Scientist: The target is an alpha/beta hydrolase fold-3 domain-containing protein from Rhizoctonia solani, and the binder is a 70-residue minibinder built from three helices. Here are both chains.
Target: MSTRTIGSGFLLDSMHGADADFCRLVSDRTGAIVIDGGYAKGPENPFPAAPKDVKDIVEYVLANTEGYFDVNRIAIGGFSAGGALAITVNSMLPKDTLKGIISIYPCCELSLKYAIEHPPVMSEGNVNSFPSKFVSLARDSYVPPGTDMKDPRLSPVNVPTALLPEHILIIACEEDALRDEAIEYGKKLKSEGVKVVVKELKKTVHYWDKWAKIGEDSPTGIAKREAYQASVDMLNLIFKSH
Starting binder: SEEYKFQKLSAEFFERLYERAKDKHPTGKELHKAAEELIDEMAEEDPEFAEVAPLILNQYSSIVPPLKGV

Predicted complex (target, then binder):
């Protein structure tokens, strides 16, 4: 009888250890082997370097050279731009390669139409920490001139829905410049028959989970636990339903 | 509150970064270099910023330059 444990895999498009709480929770509560893709530091390279890197990580896991994974039980997730990449990588893979997506406060359409036209309304005690004009500057630094803006590797909205996995969780923050495009993307997916769960967290701002204390009963701590538990619940559904 | 303080310091960082970079059409590398330089400048100016500077840089890194390579 083999002593090697074969398990589910979860690929995280991570921010250099800032996601340790999430990775630990997933590992502890699903038993999945977590691959933290934010471990290595690389140069700030223009599109399409990042989607190619995410594809390479997926292919590394699928090669399964160490025998750690059940390659039929692999899911992917990410935060912010990483949440977008968790979606767009599916345009570069055969259908059903990945079994689910956890996409947390993603950008969804790099025209930034919603972010520009619908700035967030900030409740007392919250500040819009990165305005839409900075998001535009960051996009322009990333996307080379002449890039086909309809490229499915660039924006989640351009990924053919036929290539998406069955299980998708989208987390949106109520007081986030990216909120409306995430909500509208979820509506588009539902209208096209994709089973997607969209969860909007009240009074949260972009990046809130990186400074919120998961053990505290503050509104931000509660929101962090809700988002992370919803992620765990979907992963357990995917991995246990085989 | 600490959450409000972080958000205000972060907002100040992004506003100042935007203002120094907006007319220069930076590449991703140039914008990242400007971000690192501004982090250092603001940490020198304000000990409270210095306490949260690594987290603000991580926030910057999450926004549009997508994954750093693996």
């Amino acid at each position: 009888m083999s002593t090697r444990t074969i398990g589910s895999g979860f690929l995280l498009d991570s921010m250099h250890g800032a996601d340790a709480d999430f990775c630990r929770l997933v590992s502890d509560r699903t038993g999945a082997i977590v691959i933290d893709g934010g471990y290595a530091k690389g140069p700030e390279n223009p599109f399409p370097a990042a989607p190619k890197d995410v594809k390479d990580i997926v292919e590394y896991v699928l090669a399964n050279t160490e025998g750690y994974f059940d390659v039929n039980r692999i899911a992917i997730g990410g935060f912010s731009a990483g949440g977008a990449l968790a979606i767009t990588v599916n345009s570069m893979l055969p259908k059903d390669t990945l079994k689910g997506i956890i996409s947390i406060y993603p950008c969804c359409e790099l025209s930034l139409k919603y972010a520009i036209e619908h700035p967030p309304v900030m409740s007392e005690g919250n500040v819009n920490s990165f305005p839409s004009k900075f998001v535009s500057l960051a996009r322009d630094s990333y996307v080379p001139p002449g890039t086909d803006m309809k490229d499915p590797r660039l924006s989640p909205v351009n990924v053919p829905t036929a290539l998406l996995p069955e299980h998708i969780l989208i987390i949106a923050c109520e007081e986030d410049a990216l909120r409306d495009e995430a909500i509208e993307y979820g509506k588009k997916l539902k209208s096209e028959g994709v089973k997607v769960v969209v969860k909007e967290l009240k009074k949260t701002v972009h990046y809130w989970d990186k400074w919120a204390k998961i053990g505290e009963d503050s509104p931000t701590g509660i929101a962090k636990r809700e988002a992370y538990q919803a992620s765990v619940d979907m992963l357990n559904l995917i991995f246990k339903s085989h | 509150s600490e959450e409000y303080k972080f958000q205000k310091l972060s907002a100040e960082f992004f506003e100042r970064l935007y203002e120094r970079a907006k007319d220069k059409h930076p590449t991703g590398k140039e914008l990242h270099k400007a971000a690192e330089e501004l982090i250092d400048e603001m940490a020198e100016e304000d000990p409270e910023f210095a306490e949260v500077a690594p987290l603000i840089l991580n926030q910057y890194s999450s926004i549009v330059p997508p994954l750093k390579g693996v």
Where does the binder sit?

Colleague: Across a largely greasy surface. The target's Phe134, Leu137, Ala138 and Tyr142 form its middle, with Trp211 and Tyr207 to one side and the loop from Tyr39 to Phe47 to another. Polar spots lie among them, including Lys133, Ser129 and Ser141. Binder helix 1 runs from Trp211 to Phe134, helix 2 meets Leu137 and Pro43, and helix 3 crosses Tyr207, Phe134 and Tyr142. Every structure here is a computed model, and the effects on binding are forecasts too, any of which may prove mistaken.

Scientist: The first candidate changes the end of helix 3: proline 65 to serine and leucine 67 to phenylalanine. What happens?

Colleague: The pair is predicted to boost binding, so it becomes the working design. Leu67 has no steady contact with the target, whereas Phe67 packs among Leu110, Val135, Ala138, Arg139, Tyr142 and Val143. Pro65 only grazes Ala81, and Ser65 rests on Tyr39. The pose shifts, and Glu3 and Gln7 lose hydrogen bonds to the target's Thr220 and Asn126. A likely reason for the gain is the large aromatic ring filling a greasy pocket, though the two substitutions are not tested apart.

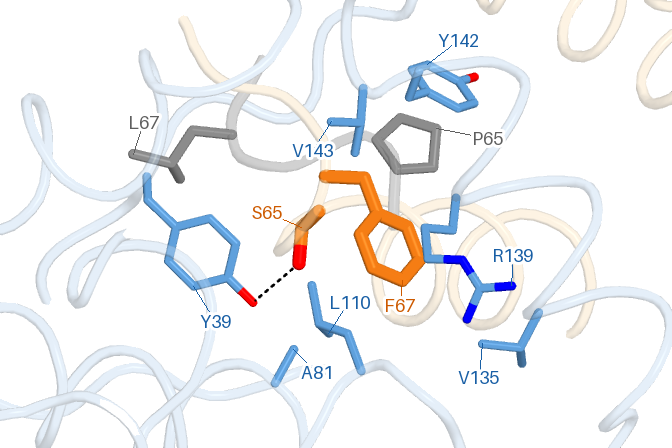
Close-up of leucine 67 to phenylalanine and proline 65 to serine, old side chains gray and new ones orange, with the target's Tyr39, Ala81, Leu110, Val135, Arg139, Tyr142 and Val143 in blue. In every panel, a dashed line is a polar contact in that particular model; the description keeps to bonds found in a majority of the models.

Scientist: Next, tyrosine 18 to arginine, in helix 1, with valine 70 to glycine at the very end of the chain?

Colleague: The predicted effect is strongly negative, and the working design stays as it is. Tyr18 packs on the target's Lys133 and Leu137. Arg18 keeps Lys133, adds Phe134 and loses Leu137, while placing one positive charge near another. That swap of an aromatic ring for a charge is probably costly. Val70 touches the target only lightly and Gly70 not at all, so it looks the lesser change, but the pose also moves.

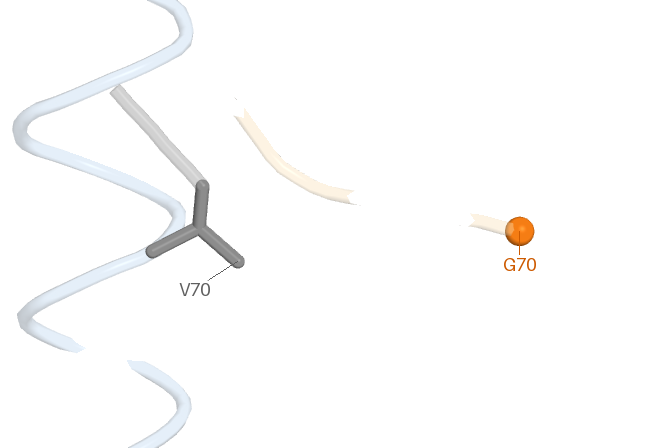
Close-up of valine 70 to glycine, the old binder laid onto the new pose, with no target residue close enough to be drawn.

Scientist: What about glutamate 3 to isoleucine, near the start of helix 1, together with glycine 69 to leucine in the tail?

Colleague: Binding is predicted to diminish sharply, so this candidate is dropped. Ile3 still packs on the target's Trp211, trading Val205 for Thr220. Leu69 gains nothing, brushing only Phe47 where Gly69 brushes several loop residues. Nearby, Phe67 and Lys68 lose backbone hydrogen bonds to Phe47 and Ala50. Perhaps the bulkier leucine disturbs how the tail lies on that loop, but the pair cannot be separated.

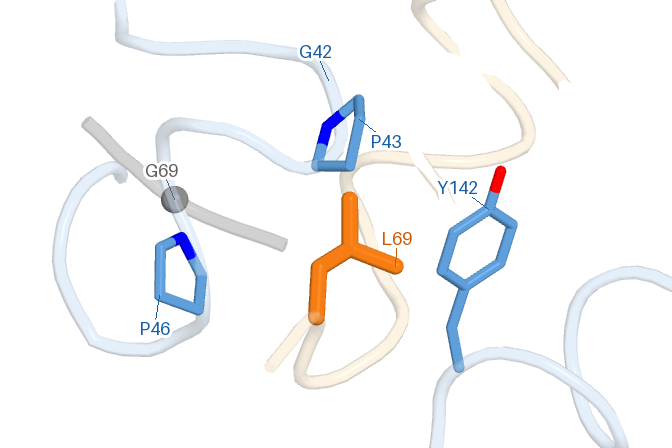
Close-up of glycine 69 to leucine, the old binder laid onto the new pose, with the target's Gly42, Pro43, Pro46 and Tyr142.

Scientist: And lysine 8 to histidine in helix 1, with tyrosine 60 to isoleucine in helix 3?

Colleague: The predicted effect is negative, and the working design is unchanged. His8 packs on the target's Val127 just as Lys8 does. Tyr60 both packs on Phe134 and hydrogen-bonds to Tyr142; Ile60 keeps only the packing. Isoleucine has no polar group to replace that bond, which may be part of the cost, although the pose shifts as well.

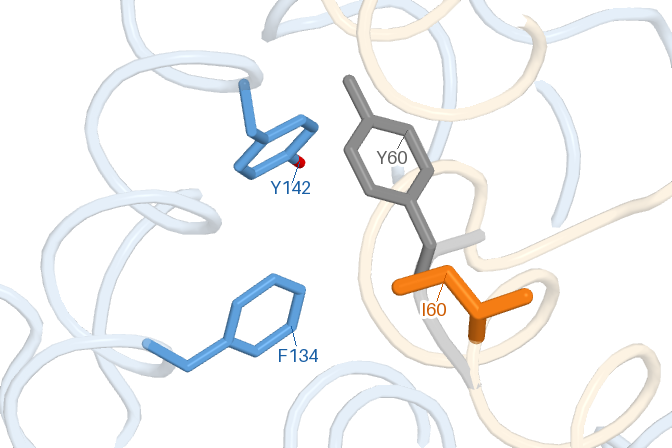
Close-up of tyrosine 60 to isoleucine, with the target's Phe134 and Tyr142.

Scientist: Then tyrosine 4 to glutamine, in helix 1, and proline 66 to leucine, in helix 3?

Colleague: This candidate is predicted to boost binding and becomes the new working design. Pro66 packs only on the target's Ala81, while Leu66 also reaches Cys107, Leu112 and Phe130. Gln4 gives up Val127 but hydrogen-bonds to the backbone of Gly125. Leucine's larger greasy side chain plausibly suits that pocket, though glutamine may contribute too.

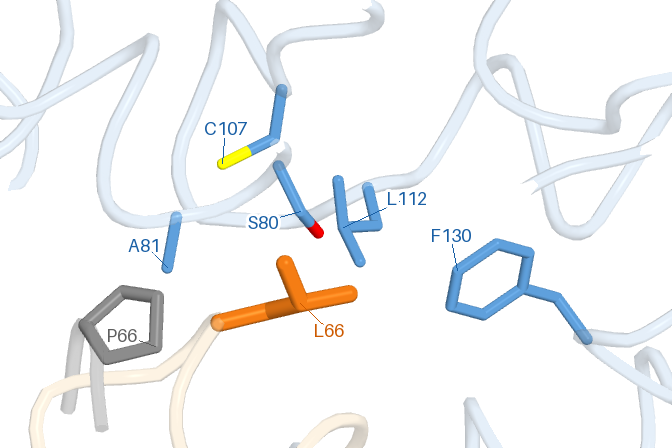
Close-up of proline 66 to leucine, with the target's Ser80, Ala81, Cys107, Leu112 and Phe130.

Scientist: Tyrosine 60 comes up again, this time to phenylalanine, alongside valine 70 to isoleucine?

Colleague: The pair is predicted to diminish binding, so it is not carried forward. Ile70 actually gains contacts: where Val70 packs on the target's Pro144, it adds Phe47, Leu110, Thr147 and Leu154. Phe60 holds its place on Phe134 but, lacking the hydroxyl, loses the hydrogen bond to Tyr142. As with Ile60, that missing bond is a reasonable suspect, not a proven one.

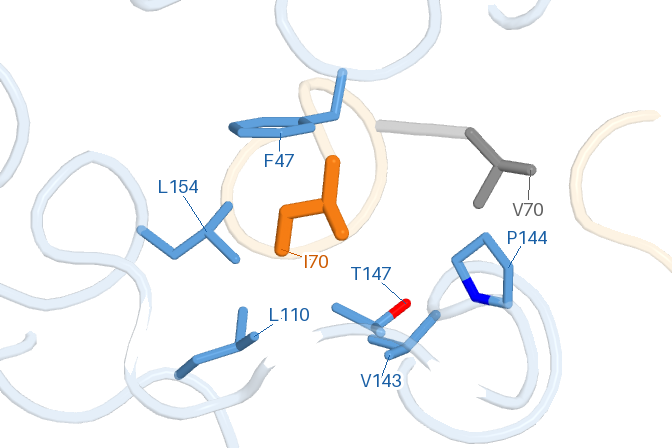
Close-up of valine 70 to isoleucine, the old binder laid onto the new pose, with the target's Phe47, Leu110, Val143, Pro144, Thr147 and Leu154.

Scientist: Now two aspartates in helix 3: isoleucine 63 to aspartate and phenylalanine 67 to aspartate?

Colleague: A large negative effect is predicted, and the working design stands. Phe67 packs on the target's Leu112, Ala138, Arg139 and Val143; Asp67 merely grazes Glu44. Asp63 finds hydrogen bonds to Ser80 and His206 and keeps Phe130, but loses Phe134. Putting negative charge where greasy side chains were buried is the likely trouble, and the new hydrogen bonds do not make up for it.

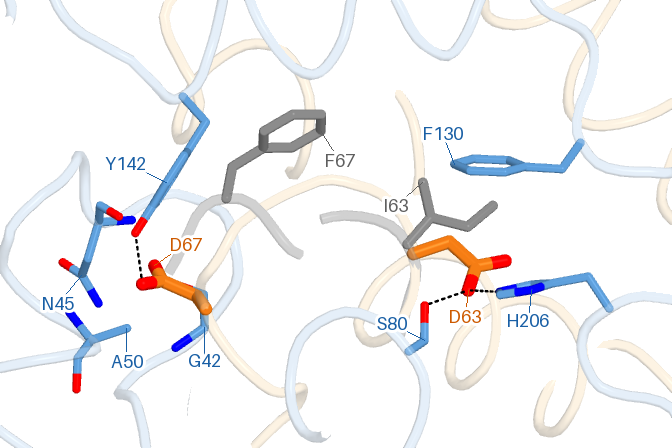
Close-up of phenylalanine 67 to aspartate and isoleucine 63 to aspartate, the old binder laid onto the new pose, with the target's Gly42, Asn45, Ala50, Ser80, Phe130, Tyr142 and His206.

Scientist: How about phenylalanine 6 to leucine in helix 1, plus leucine 31 to tyrosine in helix 2?

Colleague: Binding is predicted to fall a long way, so the candidate is set aside. Leu6 still packs on the target's Trp211, as Phe6 does. Tyr31 stays on Leu137 but loses Ser141. The pose shifts: Leu17 comes off Phe134, and Pro26 loses its backbone hydrogen bond to Ser141. The bulk of tyrosine may be hard to fit at position 31, but the contacts alone don't settle it.

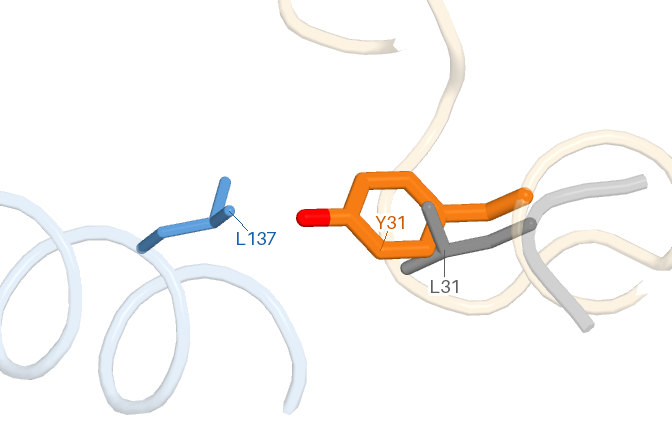
Close-up of leucine 31 to tyrosine, the old binder laid onto the new pose, with the target's Leu137.

Scientist: Glutamate 2 to isoleucine, at the start of helix 1, and valine 64 to methionine, in helix 3?

Colleague: The predicted effect is negative, and nothing changes in the working design. Yet both new side chains touch more. Ile2 packs on the target's Trp211, which Glu2 only brushes, and Met64 adds Phe134 and Ala138 to Val64's contact with Tyr142. Elsewhere Ile63 loses Phe130, and Leu31 trades Leu137 and Ser141 for Phe134 and Ala138. The contacts give no clear reason for the result.

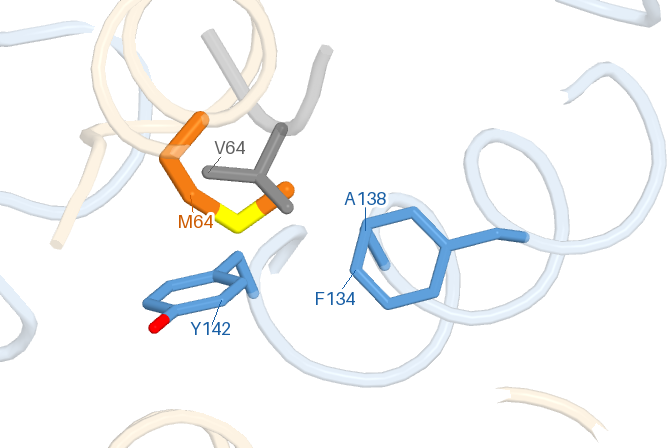
Close-up of valine 64 to methionine, with the target's Phe134, Ala138 and Tyr142.

Scientist: Tyrosine 18 returns, now to aspartate, with asparagine 58 to valine in helix 3?

Colleague: This one is predicted to diminish binding, so the working design is kept. Asp18 still packs on the target's Lys133, but loses Leu137, as Arg18 does. Opposite charge beside the lysine evidently isn't enough in the model, perhaps because a small charged group cannot replace the ring's greasy contact. Val58 packs on Met15, which Asn58 only brushes.

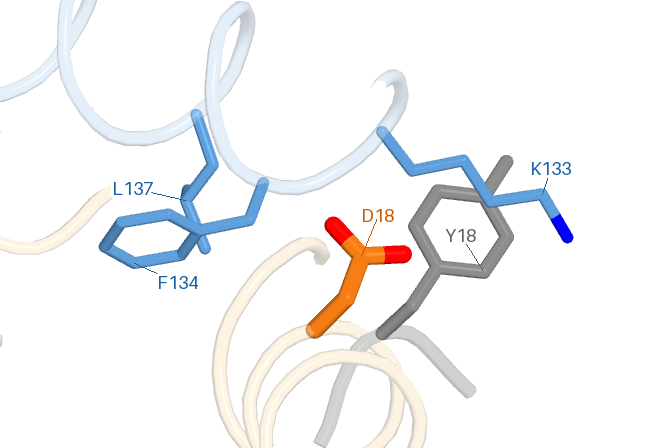
Close-up of tyrosine 18 to aspartate, with the target's Lys133, Phe134 and Leu137.

Scientist: Position 6 again, phenylalanine to isoleucine, together with glutamine 59 to histidine in helix 3?

Colleague: The predicted effect is positive, and this becomes the working design. Gln59 barely meets the target's Ser129. His59 hydrogen-bonds to that residue's backbone and packs on Ser129, Tyr207 and Trp211. Ile6 keeps Phe6's contact with Trp211. Histidine can pair a polar bond with aromatic packing, which probably helps here, though isoleucine 6 may share the credit.

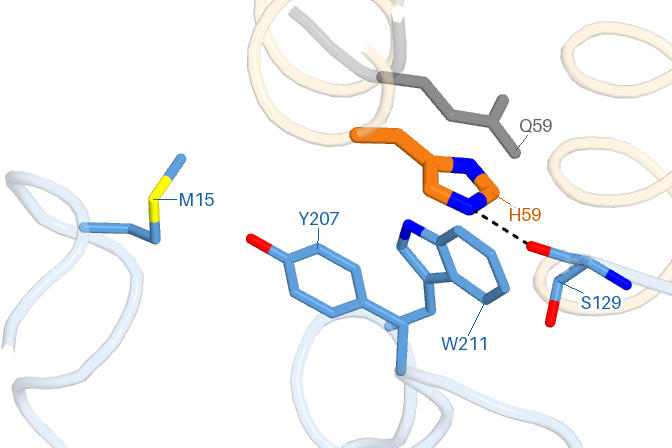
Close-up of glutamine 59 to histidine, with the target's Met15, Ser129, Tyr207 and Trp211.

Scientist: Glutamate 3 to methionine, and valine 64 to methionine once more?

Colleague: Binding is predicted to stay about the same, so the working design is retained. Glu3 packs on the target's Trp211, Ala212 and Thr220, hydrogen-bonds to Thr220 and sits near Glu216, a like charge. Met3 keeps all the packing, losing both the bond and the repulsion, which may roughly cancel. Met64 keeps Val64's contacts with Phe134 and Tyr142.

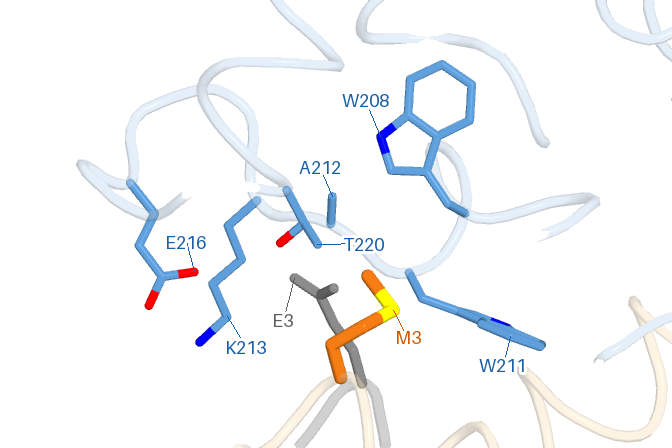
Close-up of glutamate 3 to methionine, with the target's Trp208, Trp211, Ala212, Lys213, Glu216 and Thr220.

Scientist: What if histidine 59 goes to aspartate, and lysine 68, at the end of helix 3, to asparagine?

Colleague: A steep loss is predicted, and the candidate is rejected. Asp59 loses the hydrogen bond to Ser129's backbone and the packing on Ser129 and Tyr207, only brushing the target's Trp211. Lys68 hydrogen-bonds to the backbone of Lys41 and packs on Lys41, Gly42 and Tyr142; Asn68 bonds to Gly42's backbone instead and keeps only the Gly42 packing. Losing histidine's aromatic ring is a likely cost, but both positions change.

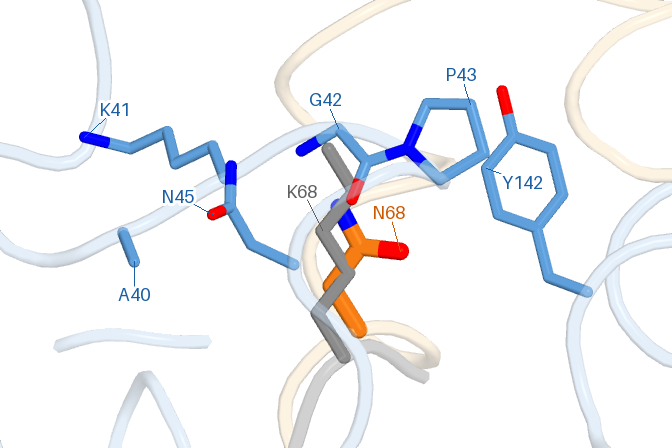
Close-up of lysine 68 to asparagine, with the target's Ala40, Lys41, Gly42, Pro43, Asn45 and Tyr142.

Scientist: And glutamate 3 to asparagine with lysine 68 to glycine?

Colleague: No real change is predicted, so the working design remains. Asn3 hydrogen-bonds to the backbones of the target's Trp208 and Trp211 and packs on Trp211 and Thr220, which may offset what Glu3 gives up. Gly68 has no side chain to hold Lys41 and only grazes the loop. That the pair still breaks even hints that lysine 68 matters less than its contacts suggest.

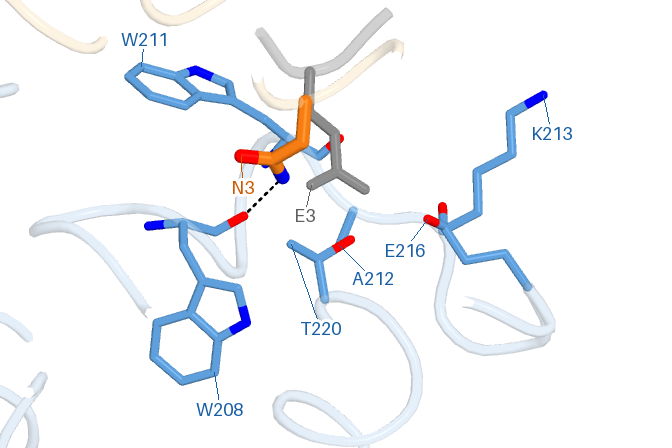
Close-up of glutamate 3 to asparagine, with the target's Trp208, Trp211, Ala212, Lys213, Glu216 and Thr220.

Scientist: Phenylalanine 14 to methionine, in helix 1, and isoleucine 63 to tyrosine?

Colleague: The pair is predicted to diminish binding, and the working design is left alone. Met14 swaps the target's Pro131 for Phe130 and stays on Phe134. Tyr63 keeps Phe134 and adds Phe130. Gln7 loses Val127, and Gly28 a backbone hydrogen bond to Tyr142. Those small losses don't plainly explain the outcome.

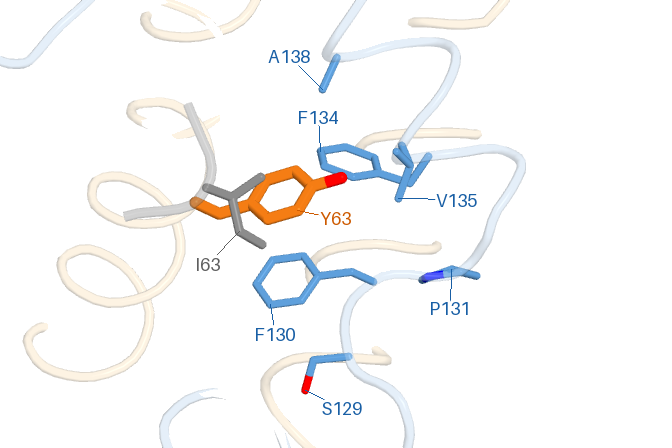
Close-up of isoleucine 63 to tyrosine, with the target's Ser129, Phe130, Pro131, Phe134, Val135 and Ala138.

Scientist: So which design finishes on top?

Colleague: The one holding glutamine 4, isoleucine 6, histidine 59, serine 65, leucine 66 and phenylalanine 67. It is predicted to bind far better than the start.
Final binder: SEEQKIQKLSAEFFERLYERAKDKHPTGKELHKAAEELIDEMAEEDPEFAEVAPLILNHYSSIVSLFKGV

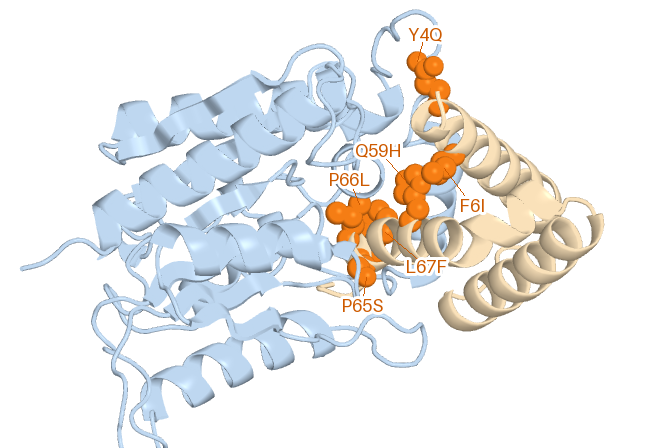
The whole final complex, target pale blue and binder pale orange, with the side chains that differ from the start as orange spheres.

Scientist: What does this target want from a binder, then?

Colleague: The predictions favor greasy side chains at the end of helix 3: phenylalanine 67 among Leu110, Val135, Ala138 and Val143, and leucine 66 against Ala81, Cys107 and Phe130. Aspartates at 63 and 67 together do badly. Beside those, they favor tyrosine 60, which packs on Phe134 and bonds to Tyr142; both replacements lose that bond and score lower, though always with a partner change. Tyrosine 18 is best left aromatic, since neither charge works there. Histidine 59 looks valuable for joining Ser129's backbone to Tyr207 and Trp211, and aspartate is a poor stand-in.

Some positions look forgiving. At 3, methionine and asparagine break even, while isoleucine appears only in a poor pair. Position 6 needs a greasy residue on Trp211, with isoleucine in the best design. It seems wise to avoid tyrosine at 31 and leucine at 69, with the caution that each is tried only once and in company. And more contacts do not guarantee a better prediction, as isoleucine 70 and methionine 64 show.